Reshaping a nanobody against a Xylella fastidiosa fimbrial protein

The starting design is a nanobody that sits against loops of a fimbrial protein from Xylella fastidiosa. All structures and binding effects here are computed, and none has been measured.

Target sequence: MSVAEADQGLISVRIDATQDKSMLPGVLGITPATDAASNVGIELVDVLNGNEHKIVFGQAIALGRTPVNASSTLQLPMRGRYIQTQTGKVGPGTANGTATFTVEYQ

Starting nanobody: QVQLVESGGGLVQAGGSLRLSCAASGSISSIDRTGWYRQAPGKERELVAAISSSGGSTYYADSVKGRFTISRDNAKNTVYLQMNSLKPEDTAVYYCAALTKNNRRVYWGQGTQVTVSS

Predicted structure:
Amino acid sequence: MSVAEADQGLISVRIDATQDKSMLPGVLGITPATDAASNVGIELVDVLNGNEHKIVFGQAIALGRTPVNASSTLQLPMRGRYIQTQTGKVGPGTANGTATFTVEYQ
Amino acid sequence: QVQLVESGGGLVQAGGSLRLSCAASGSISSIDRTGWYRQAPGKERELVAAISSSGGSTYYADSVKGRFTISRDNAKNTVYLQMNSLKPEDTAVYYCAALTKNNRRVYWGQGTQVTVSS
């Protein structure tokens, strides 16, 4: 379905981040620094439809189709939390992370 | 710039075995770790096993320990997942993923279906 009068496209968001070395799903690695915490990462989830889903970095999340004749708001609620990424002791320090959101229209 | 191609999925009876392969191409030297993930319908993608590029470090999810073995063949740039004593609960699409050394980007394969019938 790709005609002009069906002028609706799928809106999606791709989230990219530095994946933690643990490779745990949805966990981004904290920014390296001499005072950075150890054995900790930041787990990102979306909260679509009220349930948490771990983010798959690099994979698009479909949000919905834009209506032909109306403005609309599409939302992606999210949460972030710290988690321990390796057995042993969590080390103290800074724990900052960065994620990039890319909106895609298809 | 890493491409991953999974193979070896299929239909197998409970108690059976399959071997999955993940062949890597492109910037092979940039790979730090390779992992196998799986995702069943309606469930979240979970990490099943991972192996460092040196082969010296492995990880297994508790649900597969003792049944699955991850390994690598450096000459073929291929990572394998040997799956033994398969259960219906192992039914999923299995994805190979590679984590790069510097910027820790993740590259995904397209997935291979594994179906375990009871």

Numbering is sequential along each chain, not by an antibody scheme. The binder's Arg33 (CDR1), Tyr37 and Leu47 (framework) and Leu99 (CDR3) surround target Met23. Its CDR3 residues Leu99, Arg104 and Val106 meet target Thr18 and Gln19, while framework Glu44 and Trp108 reach a second loop, from His53 to Phe57.

Each candidate is made from the running best, and its mutations carry forward only if it ranks higher. Mutations are always in the binder.

Are Ile28Thr, Ala50His and Arg104Pro favourable for binding? Prediction: yes, and this becomes the running best. In CDR2, Ala50 only grazes target Met23, whereas the larger histidine lies against it and hydrogen-bonds to the Ser22 backbone. Pro104 keeps arginine's contact with target Thr18 but loses its hydrogen bonds to Gln19, which now bonds to binder Tyr37. Position 28 makes no lasting contact. His50 plausibly helps, though no mutation is tested alone.

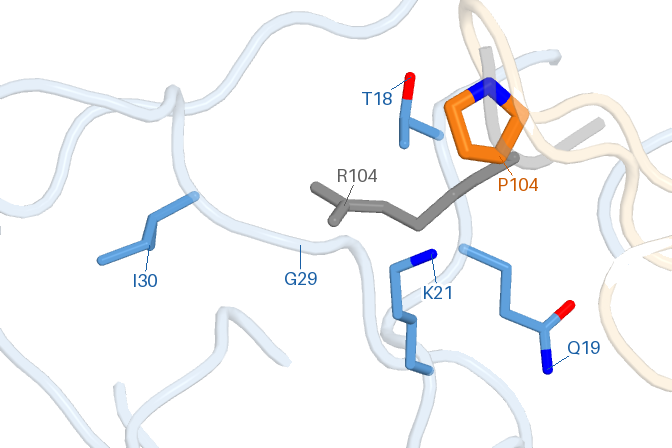
Arg104Pro near target Thr18, Gln19 and Lys21, with the old side chain gray, the new one orange and target residues blue. Each close-up shows one of several predicted models, with close polar atoms joined by dashes; only those that persist from model to model count as bonds in the text.

How would Arg33Tyr and Leu99Ile change engagement with the target? Prediction: they weaken it greatly, leaving no reliable pose. Both original residues rest on target Met23, and Leu99 also meets Gln19. A rigid ring may fit less easily there than arginine's flexible chain.

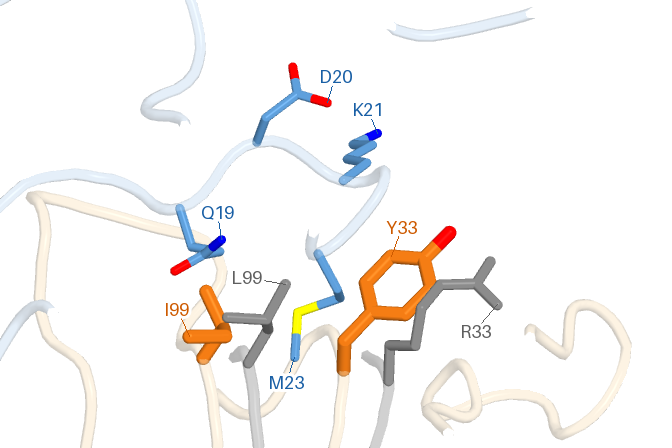
Leu99Ile and Arg33Tyr near target Gln19, Lys21 and Met23.

Do Arg33Pro, Asn103Lys and Val106Ser improve or worsen binding? Prediction: they worsen it sharply, and no dependable complex emerges. Proline lacks the reach of Arg33 toward target Met23, and serine offers less nonpolar surface than Val106 presents to Gln19. Asn103 has no stable contact to lose.

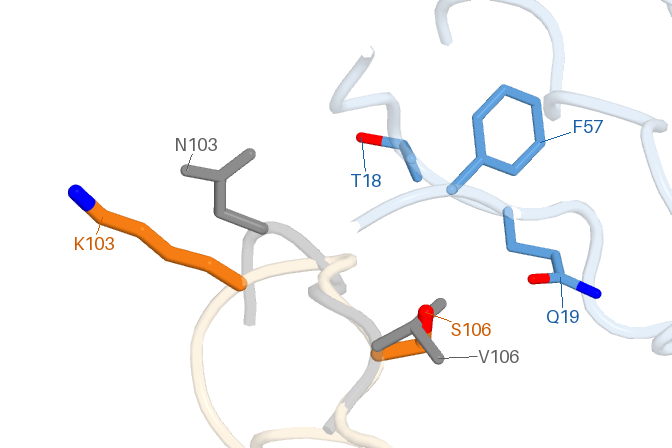
Val106Ser and Asn103Lys overlaid on the earlier pose, near target Thr18, Gln19 and Phe57.

Do Gly35Asp, Leu99Ile and Pro104Ala strengthen, weaken or preserve binding? Prediction: they weaken it severely, and the placement becomes uncertain. Gly35, in CDR1, lies at the edge of target Met23, so aspartate may crowd a charge against that nonpolar side chain. The packing of Leu99 there and of Pro104 on Thr18 could also suffer.

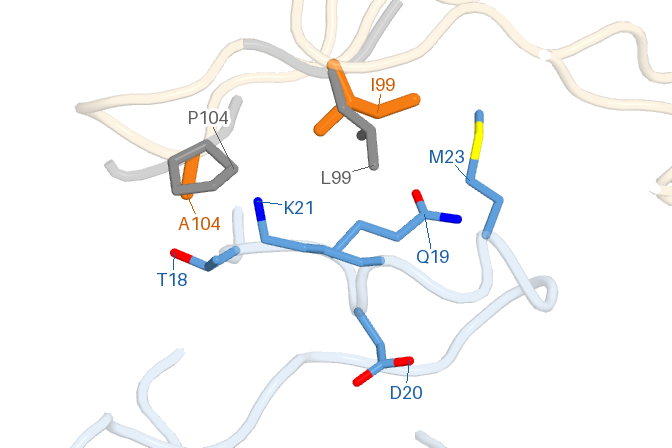
Leu99Ile and Pro104Ala overlaid on the earlier pose, near target Thr18, Gln19 and Met23.

Would you expect Asp32Tyr and Gly35Val to help? Prediction: no, they should hinder engagement badly, with no convincing pose. Asp32 only brushes target Lys21, but tyrosine removes a complementary charge. Valine adds bulk near Met23, where there may be little room.

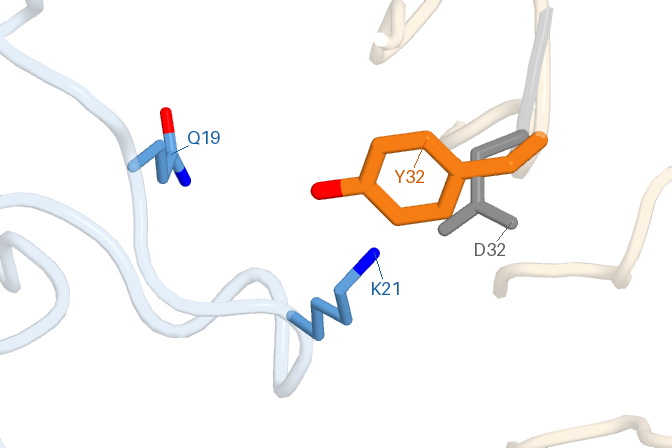
Asp32Tyr overlaid on the earlier pose, near target Gln19 and Lys21.

Is the combination of Arg33Asp, Gly35Arg and Pro104Ser favourable? Prediction: no, strongly unfavourable, and the binder finds no clear position. Near target Met23, a long side chain becomes short and acidic while glycine becomes large and charged. Serine also removes the proline ring resting on Thr18. Any of these could be responsible.

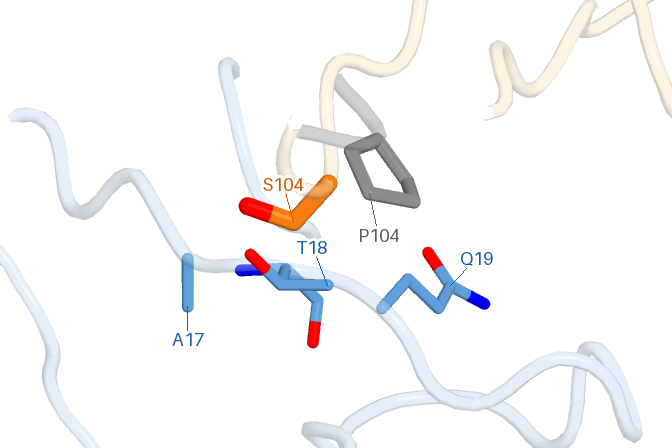
Pro104Ser overlaid on the earlier pose, near target Ala17, Thr18 and Gln19.

What would Asp32Gln, Gly35Met and Leu99Gln do to engagement? Prediction: they weaken it greatly, without a trustworthy pose. Gln99 puts a polar amide where leucine covers target Gln19 and Met23. Gln32 drops the charge near Lys21, and Met35 may again crowd the glycine site.

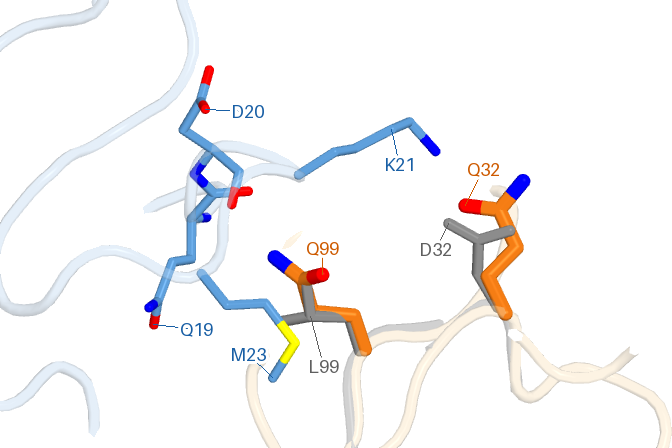
Leu99Gln and Asp32Gln overlaid on the earlier pose, near target Gln19, Lys21 and Met23.

Will Asp32Glu, Thr34Met and His50Ala improve or worsen binding? Prediction: they worsen it greatly, with no settled arrangement. Alanine cannot reproduce histidine's hydrogen bond to target Ser22 or its packing on Met23. The other two mutations enlarge CDR1 residues that only skim Lys21 and Met23, and may share the blame.

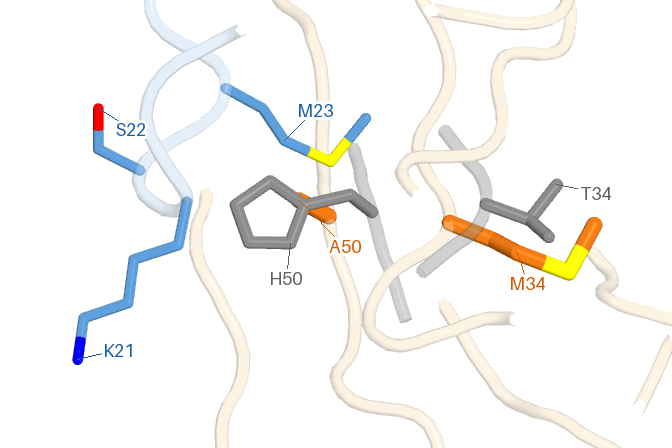
His50Ala and Thr34Met near target Lys21, Ser22 and Met23.

What is your best estimate for Arg33Pro with Asn103His? Prediction: much weaker binding, and no reliable pose. Since Asn103 makes no lasting contact, suspicion falls on proline, which removes arginine's chain from target Met23 and constrains the CDR1 backbone.

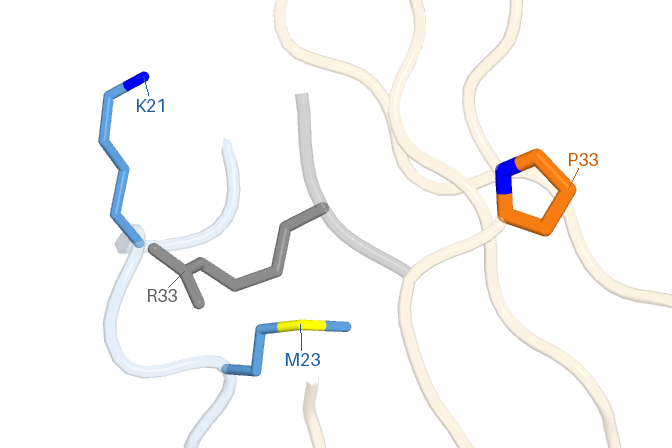
Arg33Pro overlaid on the earlier pose, near target Lys21 and Met23.

Should Leu99Phe and Asn103Tyr help the binder engage? Prediction: yes, and both enter the running best. Phe99 meets target Gln19 and Met23 as leucine does, perhaps with more nonpolar surface, while Tyr103 makes no steady contact. Binder Arg105 now touches target Arg14, despite their like charges. However, binder Tyr37 loses its Gln19 bond and Met23 packing, and His50 its Ser22 bond, so the contacts do not readily explain the gain.

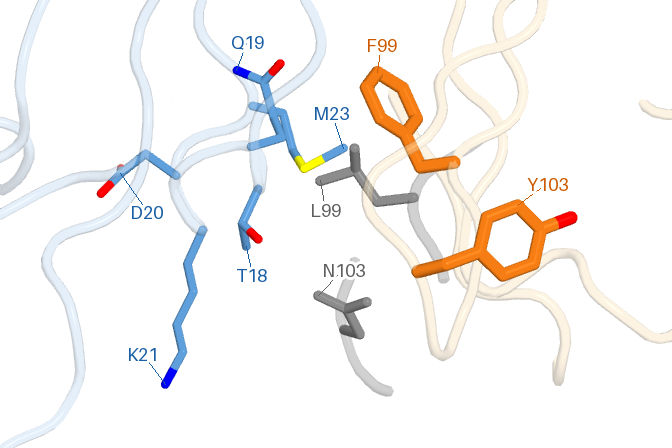
Leu99Phe and Asn103Tyr near target Thr18, Gln19 and Met23.

Are His50Lys, Pro104Thr and Arg105Tyr favourable changes? Prediction: no, highly unfavourable, and the pose becomes doubtful. Tyrosine removes the positive charge facing target Arg14, but lysine introduces one where His50 rests on Met23. Threonine replaces the proline now touching Ala17. These costs may outweigh any relief of repulsion.

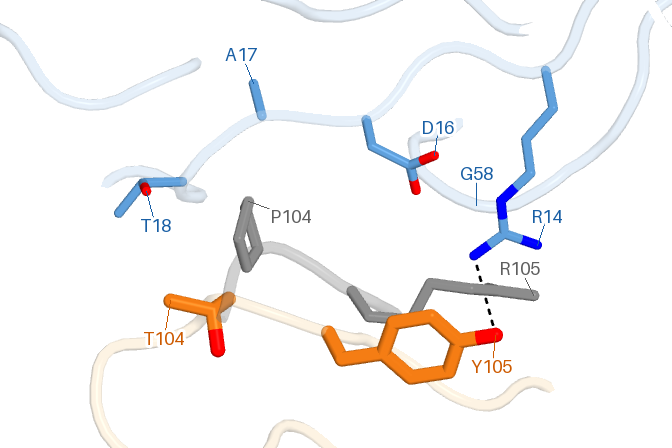
Arg105Tyr and Pro104Thr near target Arg14, Ala17 and Thr18.

How do Arg33Lys, Phe99Ile and Val106Ile affect engagement? Prediction: they strengthen it, and all three join the running best. Lys33 keeps the packing on target Met23 and adds a hydrogen bond to the Lys21 backbone. Ile99 touches Lys21 as well as Gln19 and Met23. Ile106, one carbon larger than valine, spans both target loops by adding Gln19 to its Phe57 contact.

Elsewhere, binder Asp32 forms a salt bridge with target Lys21, Tyr37 regains Met23, His50 regains Ser22, and Arg105's close approach to Arg14 ends. Contacts with target Pro25 and Ala17 are lost. Isoleucine at 99 can evidently be accommodated, so its earlier failures may reflect the accompanying mutations.

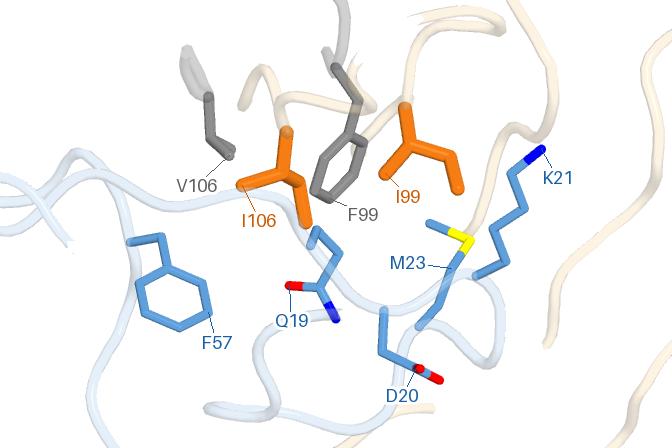
Phe99Ile and Val106Ile near target Gln19, Lys21, Met23 and Phe57.

Can you tell me whether Lys33Tyr, Gly35Leu and Pro104Ile improve or worsen binding to the target? Prediction: they worsen it sharply, with no credible placement. Tyrosine removes the lysine that bonds to target Lys21, and leucine adds bulk near Met23. Isoleucine may reshape CDR3 where Pro104 now touches Thr18 and Lys21 and makes a backbone hydrogen bond with Gln19.

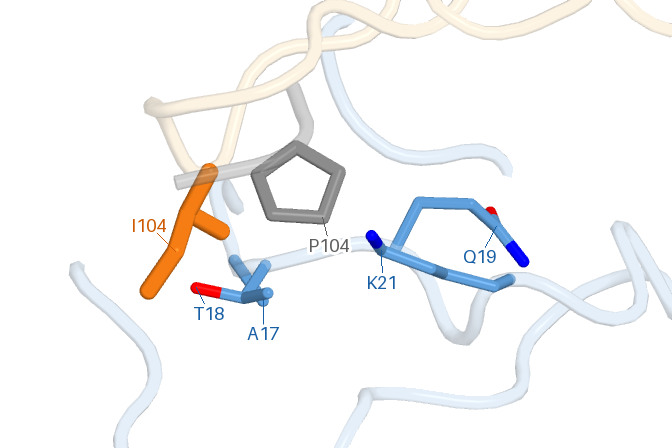
Pro104Ile overlaid on the earlier pose, near target Thr18, Gln19 and Lys21.

Would His50Ala and Ile106Leu strengthen, weaken or preserve binding? Prediction: they weaken it greatly, although a pose remains. Ala50 loses the bond to target Ser22 and hardly reaches Met23. Leu106 keeps Gln19 but loses Phe57, suggesting that branching matters even between side chains of equal size.

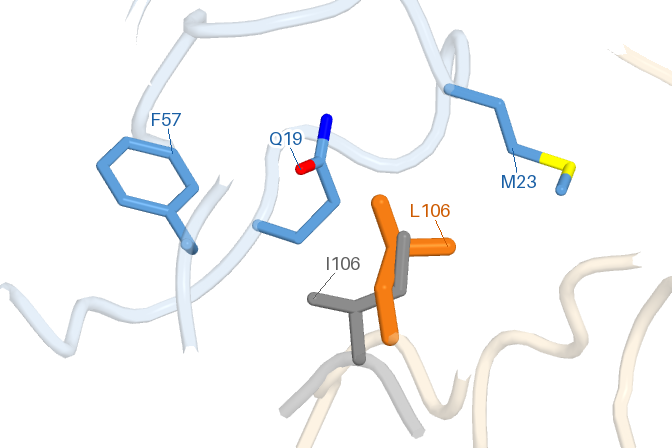
Ile106Leu near target Gln19, Met23 and Phe57.

Would you expect Gly35Gln and Ile99Leu to aid engagement? Prediction: no, they should hinder it severely, leaving the pose unresolved. Ile99 touches target Gln19, Lys21 and Met23, but leucine serves at this position in earlier designs. Glutamine in the glycine site near Met23 is therefore the likelier problem.

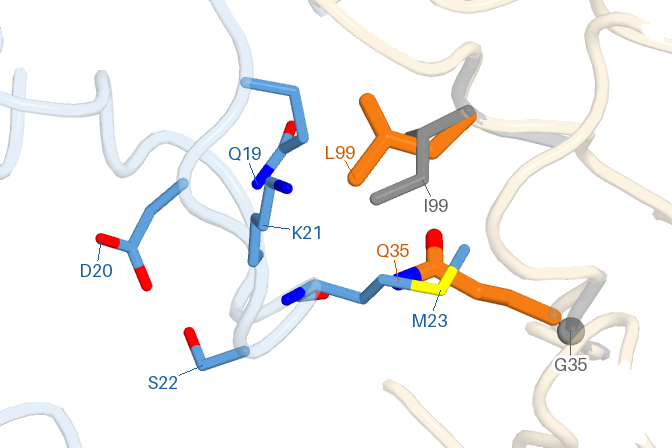
Ile99Leu and Gly35Gln overlaid on the earlier pose, near target Gln19, Lys21 and Met23.

Are His50Leu and Ile99Met favourable for binding? Prediction: no, very unfavourable, though the binder still docks. Met99 keeps isoleucine's partners, and Leu50 rests on target Met23 but cannot hydrogen-bond to Ser22 through its side chain. Binder Tyr37 regains target Pro25, but the Asp32 salt bridge disappears, as does packing of Leu47 on Met23 and Pro104 on Lys21. Nonpolar bulk alone seems insufficient here.

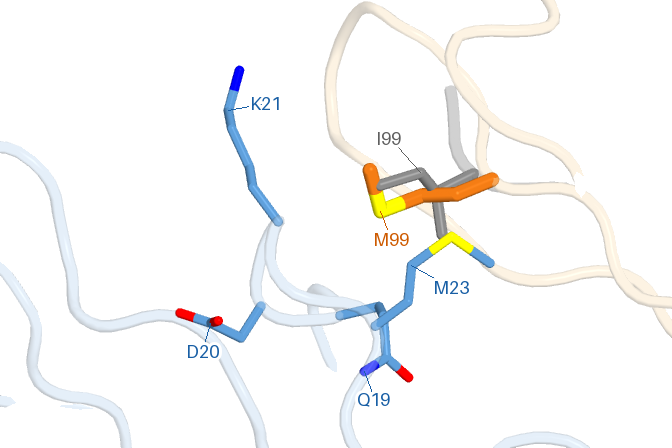
Ile99Met near target Gln19, Lys21 and Met23.

The overall best carries Ile28Thr, Arg33Lys, Ala50His, Leu99Ile, Asn103Tyr, Arg104Pro and Val106Ile. Its predicted binding is far better than the start's, with moderate confidence in the interface.

Final nanobody: QVQLVESGGGLVQAGGSLRLSCAASGSTSSIDKTGWYRQAPGKERELVAHISSSGGSTYYADSVKGRFTISRDNAKNTVYLQMNSLKPEDTAVYYCAAITKNYPRIYWGQGTQVTVSS

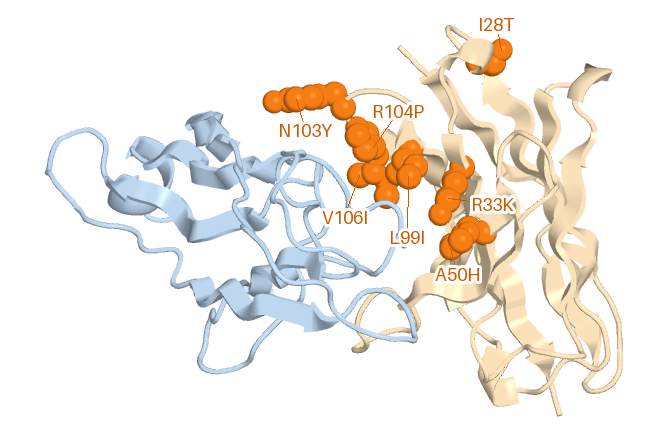
The whole final complex, with the target pale blue, the binder pale orange and side chains differing from the start as orange spheres.

The predictions favour a binder that encloses target Met23 while hydrogen-bonding to the backbone around it. Binder Lys33, Tyr37 and His50 do both, and Leu47 and Ile99 add nonpolar packing. Position 33 seems to want a long, flexible, basic side chain, 50 a histidine, and 99 a hydrophobic residue. Acidic Asp32 complements target Lys21, Pro104 fits against Thr18 and Lys21, and beta-branched Ile106 links Gln19 with Phe57. Framework Glu44, Arg45 and Trp108 hold the target's second loop, from His53 to Gln59, through packing and hydrogen bonds.

Because mutations always come in groups, these preferences remain inferences. The predictions argue against any side chain at Gly35, against tyrosine, proline or aspartate at 33, against serine or leucine at 106, and against giving up Asp32, His50 or Pro104.